User: The target is a ThiS family protein from Clostridia.
Target sequence: MRVTVTFLGPAASFAGRTAAVLEVAAPATVKEILEVAANECGFRVDPAAWAVLLDGRGVPPEDWDACTVDQDCQLTVLPMLAGG
Starting antibody Fv, heavy chain (H:) and light chain (L:), each numbered sequentially: VH: QVQLVQSGAEVKKPGSSVKVSCKASGGTISKYVISWVRQAPGQGLEWMGWIVPLFGLTNYAQKFQGRVIITADESSNTAYMELNSLKSEDTAVYYCAKHQQEADRRFPFSVTGGLDIWGQGTMVTVSS VL: DIVLTQTPLSLPVSLGDQASISCRSSQSLVLSDGTNALHWYLQKPGQSPKLLIYKASNRASGVPDRFSGSGSGTDFTLKISRVEAEDLGVYFCSQNFKSSPLTFGAGTKLELK
Every structure and every effect on binding discussed here is a plausible estimate from a structure prediction model; none of it has been measured.
First step: H:T58I. T58 is in CDR-H2 and makes no steady contact with the target. Should I expect the mutation to boost binding?

Expert: No, expect no real change; predicted binding stays about level, so T58 remains in the baseline. I58 does rest against the target's L81, a sensible match of two greasy side chains. But in the same model H:E102 loses its salt bridge with the target's R57, which may offset the gain.

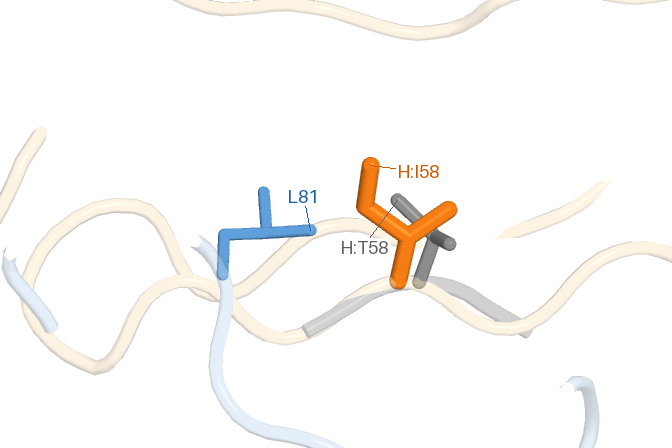
H:T58I, with the old side chain in gray, the new one in orange and the target's L81 in blue. The close-ups each come from a single predicted structure, whose polar contacts are dashed; the text follows the consensus of the predictions, so the two can differ.

User: Next, from the same baseline, H:T112L/L:L31F. T112, in CDR-H3, sits against the target's G56, while L31, in CDR-L1, has no steady contact. Describe the change in predicted affinity.

Expert: Predicted affinity falls sharply, and the baseline stays as it was. The model no longer places either new residue reliably against the target, so there are no new contacts to read. One possible reason is that leucine swaps a small polar side chain for a bulkier greasy one at G56, but this step cannot separate the two mutations.

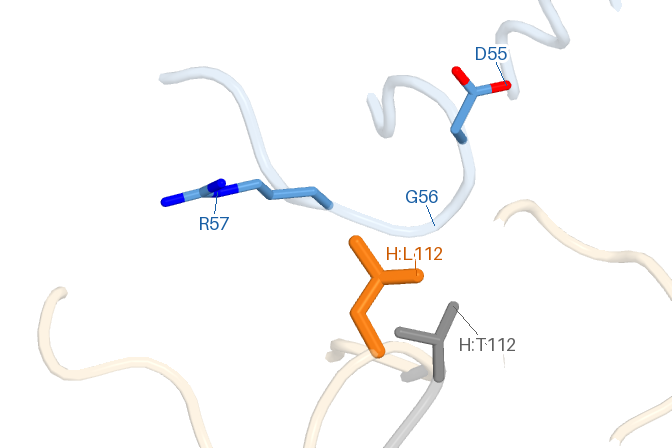
H:T112L beside the target's D55, G56 and R57.

User: True or false: H:F109M would boost the binder's affinity for the target? F109, in CDR-H3, covers the target's L53 and G58, and its backbone hydrogen-bonds with the backbone of G58.

Expert: False; predicted affinity drops a long way, and F109 stays. The binding pose itself becomes uncertain, so M109 has no dependable contacts. Methionine is also hydrophobic, so the likelier loss is the aromatic ring. Only one residue changed, so the predicted drop belongs to this position.

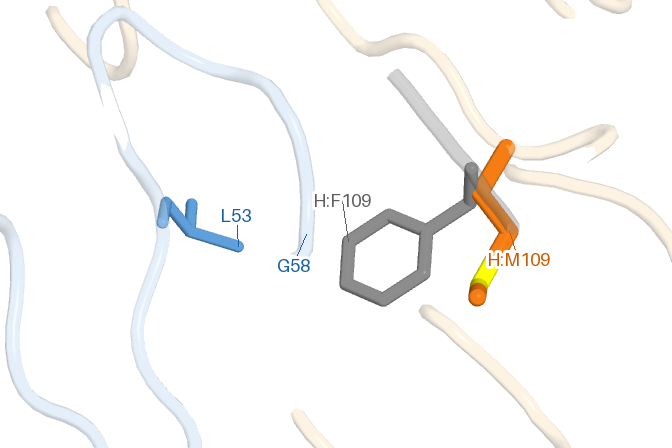
H:F109M, laid onto the earlier design's pose, near the target's L53 and G58.

User: Now H:N59S/H:F107K. N59, in CDR-H2, only grazes the target's L8; F107, in CDR-H3, lies against R57 and V59. Does the pair turn this into a better or a worse binder?

Expert: A much worse one, by prediction, so neither mutation is kept. Again the model finds no reliable placement. Lysine would bring positive charge towards the target's R57, also positive, and give up an aromatic surface. That makes F107K the natural suspect, though the pair alone doesn't prove it.

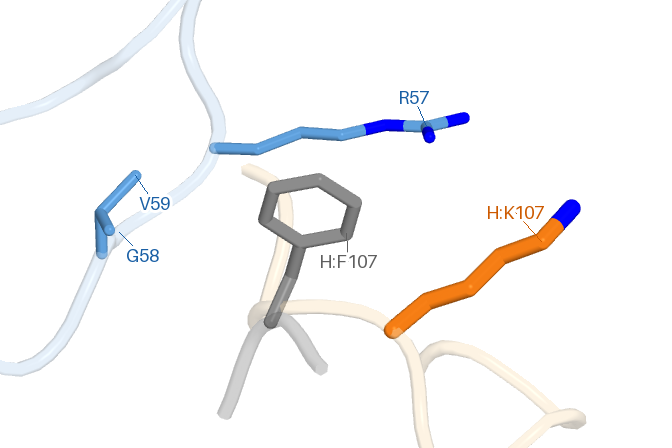
H:F107K, laid onto the earlier design's pose, near the target's R57, G58 and V59.

User: Take H:T58I/H:T112N, still from the starting design. T58 has no steady contact, and T112 sits against the target's G56. Should I expect this combination to boost binding?

Expert: Yes, a boost is predicted, and both mutations enter the baseline. I58 again rests on the target's L81, while N112 makes only slight contact with D55 and G56. T58I alone came out level, so N112 may matter, by itself or together with I58. The contacts don't settle which.

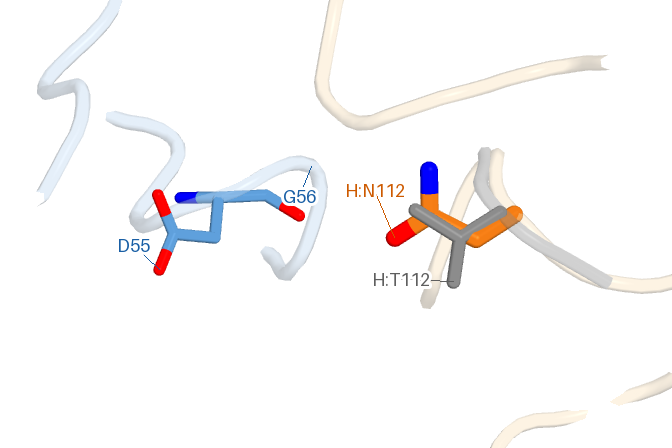
H:T112N beside the target's D55 and G56.

User: On that new baseline, H:G56R. G56, in CDR-H2, has no side chain, but its backbone hydrogen-bonds with that of the target's L81. Describe the change in predicted affinity.

Expert: Predicted affinity rises, and R56 joins the baseline. The backbone bonding to L81 survives, and the arginine side chain now lies against L81 as well. The likely benefit is extra contact surface where glycine offered none. On the light chain, S99 also gains a hydrogen bond to the target's Q74.

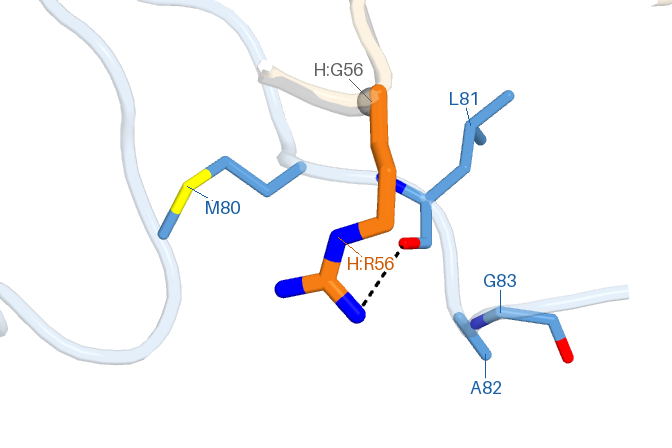
H:G56R near the target's M80, L81, A82 and G83.

User: True or false: H:P108L/L:L31F would boost affinity? P108, in CDR-H3, rests on the target's P60; L31 now makes slight contact with D55.

Expert: True; a large rise is predicted, and both mutations are carried forward. L108 keeps its contact with P60 and adds backbone hydrogen bonding with G58. Proline lacks the backbone N–H that leucine has, which may be why. F31 now lies against D55, and H:N112 hydrogen-bonds to D55's backbone. Some contacts go, including L:S32's hydrogen bond to D55. The credit can't be divided, but L31F, part of an earlier losing pair, is evidently tolerated here.

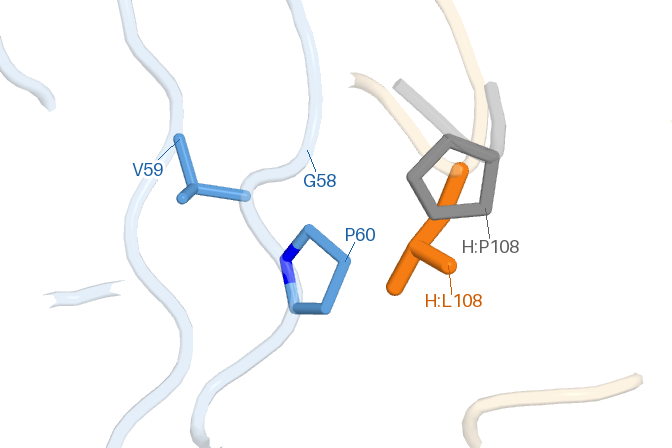
H:P108L near the target's G58, V59 and P60.

User: Then H:L108Y/H:F109Y. L108 touches the target's P60 and bonds with G58 through its backbone; F109 covers L53 and G58, with backbone bonding to G58 too. Better binder or worse?

Expert: Worse, according to the model, so L108 and F109 stay. Both tyrosines keep the contacts of the residues they replace, and the only listed loss is H:F107's contact with G58. That hardly explains the result. The added hydroxyls may be a poor fit beside hydrophobic L53 and P60, but that is a guess, and the two changes aren't separated.

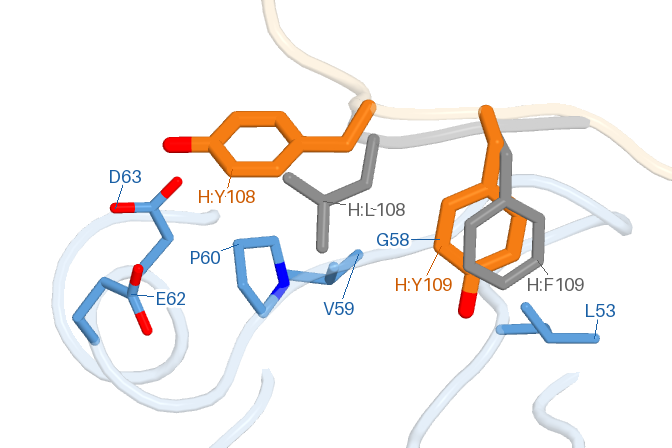
H:L108Y and H:F109Y near the target's L53, G58, V59, P60, E62 and D63.

User: Next is H:F107L/L:S99T. F107 now spans the target's L54, R57, G58 and V59. S99, in CDR-L3, lightly meets L53, G56 and T76. Should I expect a boost?

Expert: No, expect a steep decline; the baseline is unchanged. L107 still reaches R57 and V59 but loses L54 and G58, as might be expected of a smaller side chain without a ring. T99 gains a hydrogen bond and closer contact with T76, which evidently doesn't rescue the pair.

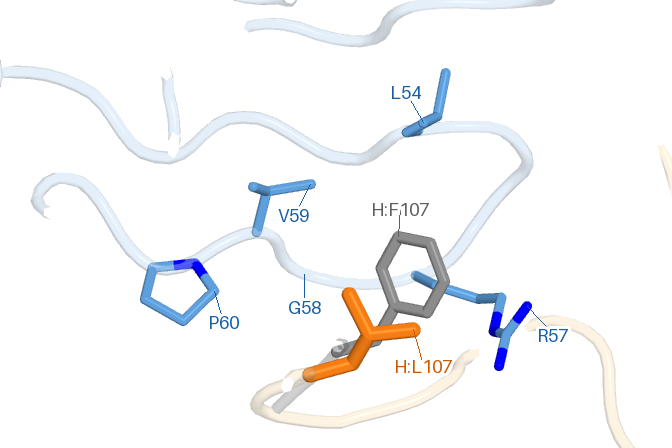
H:F107L near the target's L54, R57, G58, V59 and P60.

User: Consider L:F31L/L:S32T, both in CDR-L1. F31 lies against the target's D55; S32 touches Q71 and its side chain hydrogen-bonds to D72's backbone. Describe the change in predicted affinity.

Expert: Predicted affinity falls, and F31 and S32 remain. L31 hardly reaches D55. T32 hydrogen-bonds to D55 and, through its own backbone, to Q71, and L:K98 gains a salt bridge with D55. Against that, H:W50 loses L78, H:N112 loses its bond to D55's backbone and L:F97 loses Q74. The new polar contacts may not repay those losses, but the pair leaves the cause shared.

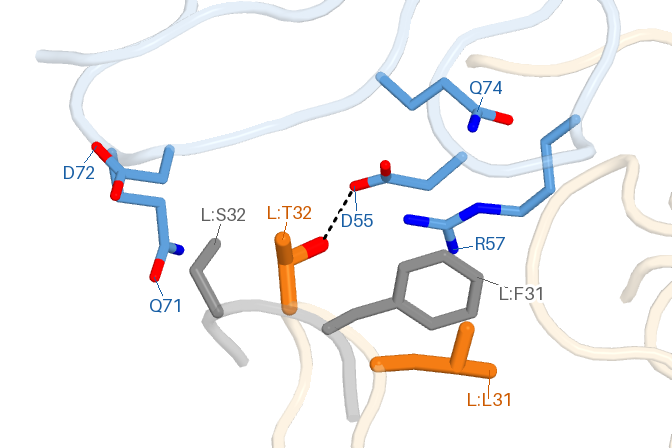
L:F31L and L:S32T near the target's D55, R57, Q71, D72 and Q74.

User: True or false: H:N59S, now on its own, would boost affinity? N59 only skims the target's L8.

Expert: False; predicted affinity stays level, and N59 is retained. S59 skims L8 in the same way, so little was at stake. This also makes F107K the likelier cause of the collapse when the two were paired, though that test used an earlier baseline.

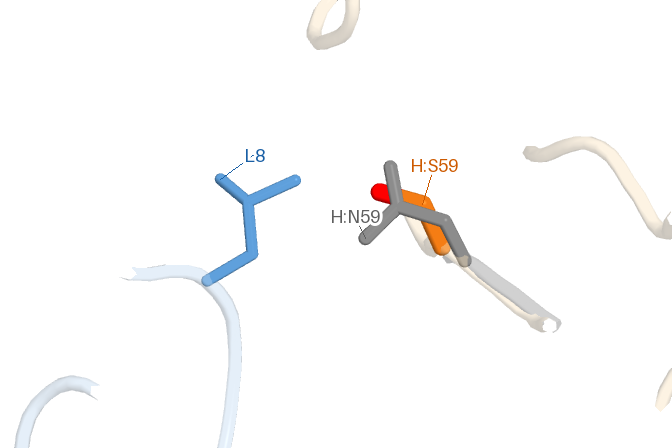
H:N59S beside the target's L8.

User: What about H:F107Y/H:F109I? F107 spans the target's L54, R57, G58 and V59, and F109 covers L53 and G58. Better binder or worse?

Expert: Far worse, the model suggests, so both phenylalanines stay. Neither replacement has a trustworthy position at the interface. Isoleucine removes a ring and tyrosine adds a polar hydroxyl; either could hurt at this largely hydrophobic contact, and the step can't say which does more.

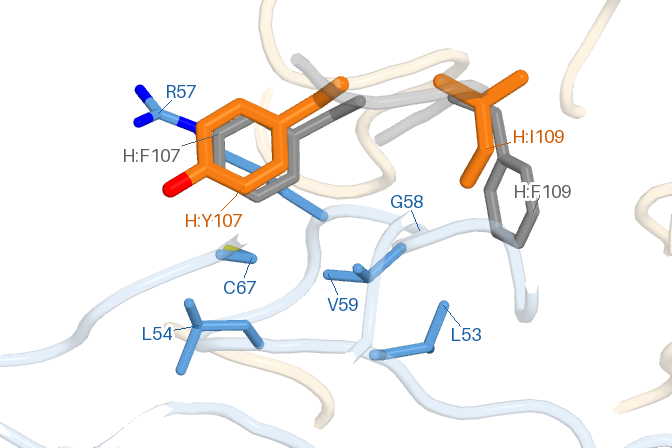
H:F107Y and H:F109I near the target's L53, L54, R57, G58, V59 and C67.

User: Now H:V111I/L:F31V. V111, in CDR-H3, touches the target's G56 and bonds with it backbone to backbone; F31 lies against D55. Should I expect a boost?

Expert: No, a decline is expected, and the baseline holds. I111 keeps both of V111's contacts, but V31 just brushes D55, probably because it is smaller than phenylalanine. H:W50 also loses L53 and L78, and H:N112 loses its bond to D55's backbone. Gains by L:S32 and L:D33, including a salt bridge from D33 to R57, don't make up for it. Blame can't be assigned to one mutation.

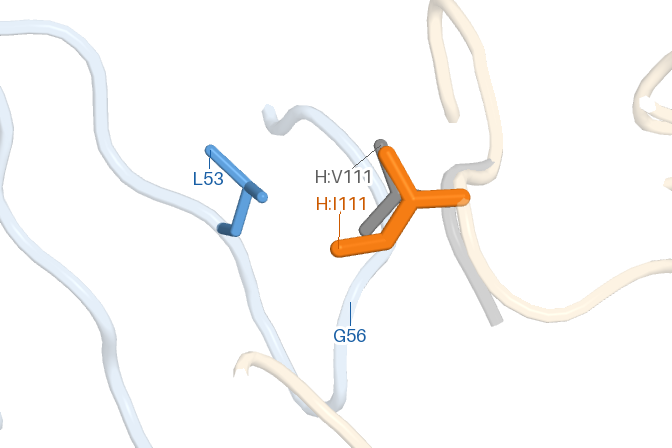
H:V111I near the target's L53 and G56.

User: Describe the change in predicted affinity from L:S99T alone. S99 makes light contact with the target's L53, G56 and T76.

Expert: Predicted affinity holds steady, and S99 stays. T99 settles against L8 and T76 and hydrogen-bonds to T76, yet these additions bring no predicted gain. The contacts don't explain why. The result does point to F107L as the main problem in the earlier pair.

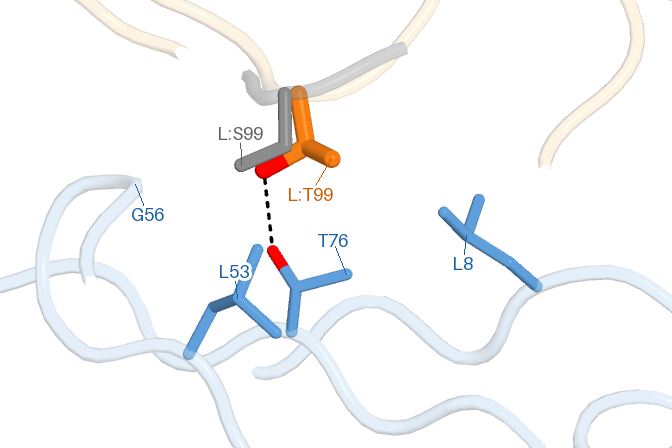
L:S99T near the target's L8, L53, G56 and T76.

User: True or false: H:L57S/H:L108F would boost affinity? L57, in CDR-H2, covers the target's A51, L78 and M80; L108 touches P60 and bonds with G58 through its backbone.

Expert: False; a large drop is predicted, and both leucines stay. F108 retains L108's contacts, whereas S57 keeps only L78. Replacing a greasy side chain with a small polar one on a hydrophobic patch is the likelier fault, although F108 was never tested alone.

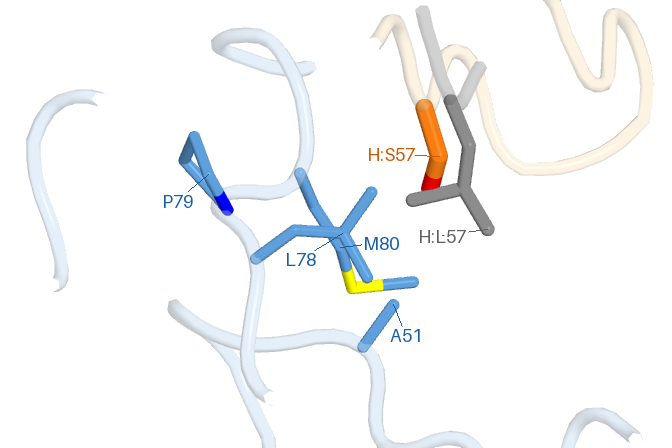
H:L57S near the target's A51, L78, P79 and M80.

User: And H:S110R? S110, in CDR-H3, has only marginal contact with the target's G56 and R57. Does it make a better binder or a worse one?

Expert: A worse one, by prediction, so S110 stays. R110 presses against R57, placing two positive charges together, which probably costs more than the contact earns. That holds even though H:E102 and H:D104 both form salt bridges with R57 in this model.

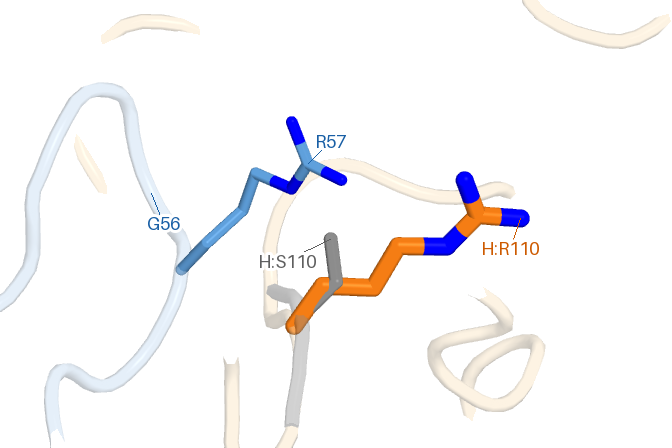
H:S110R beside the target's G56 and R57.

User: Which design is best overall, and what does this target want from a binder?

Expert: The best is the baseline carrying H:G56R, H:T58I, H:P108L, H:T112N and L:L31F, predicted to bind far better than the start.
Final sequences: VH: QVQLVQSGAEVKKPGSSVKVSCKASGGTISKYVISWVRQAPGQGLEWMGWIVPLFRLINYAQKFQGRVIITADESSNTAYMELNSLKSEDTAVYYCAKHQQEADRRFLFSVNGGLDIWGQGTMVTVSS VL: DIVLTQTPLSLPVSLGDQASISCRSSQSLVFSDGTNALHWYLQKPGQSPKLLIYKASNRASGVPDRFSGSGSGTDFTLKISRVEAEDLGVYFCSQNFKSSPLTFGAGTKLELK

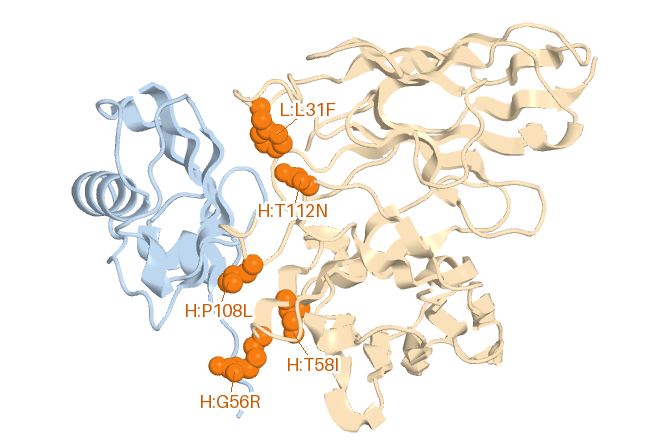
The whole final complex, with the target in pale blue, the binder in pale orange and the mutated side chains as orange spheres.

The predictions favor a hydrophobic core from CDR-H3. Position H:109 wants phenylalanine: methionine alone fails badly, and pairs containing tyrosine or isoleucine also lose. H:107 seems to want phenylalanine too, across the target's L54, R57, G58 and V59; lysine, leucine and tyrosine all sit in heavily losing pairs. At H:108, leucine suits P60 and G58, though its rivals were tested only in pairs.

In CDR-H2, leucine at H:57 appears to suit A51, L78 and M80. Arginine at H:56 adds contact at L81, and isoleucine at H:58 is at least harmless there. Near D55 and G56, asparagine at H:112 and phenylalanine at L:31 both belong to winning pairs, so their separate shares remain open. H:59 and L:99 tolerate the small polar swaps tried and offer little leverage.

What to avoid, on these predictions, is more positive charge facing the target's R57, clearest at H:110, and the loss of aromatic or greasy surface from the central CDR-H3 and CDR-H2 contacts. A new hydrogen bond or salt bridge elsewhere rarely makes up for that.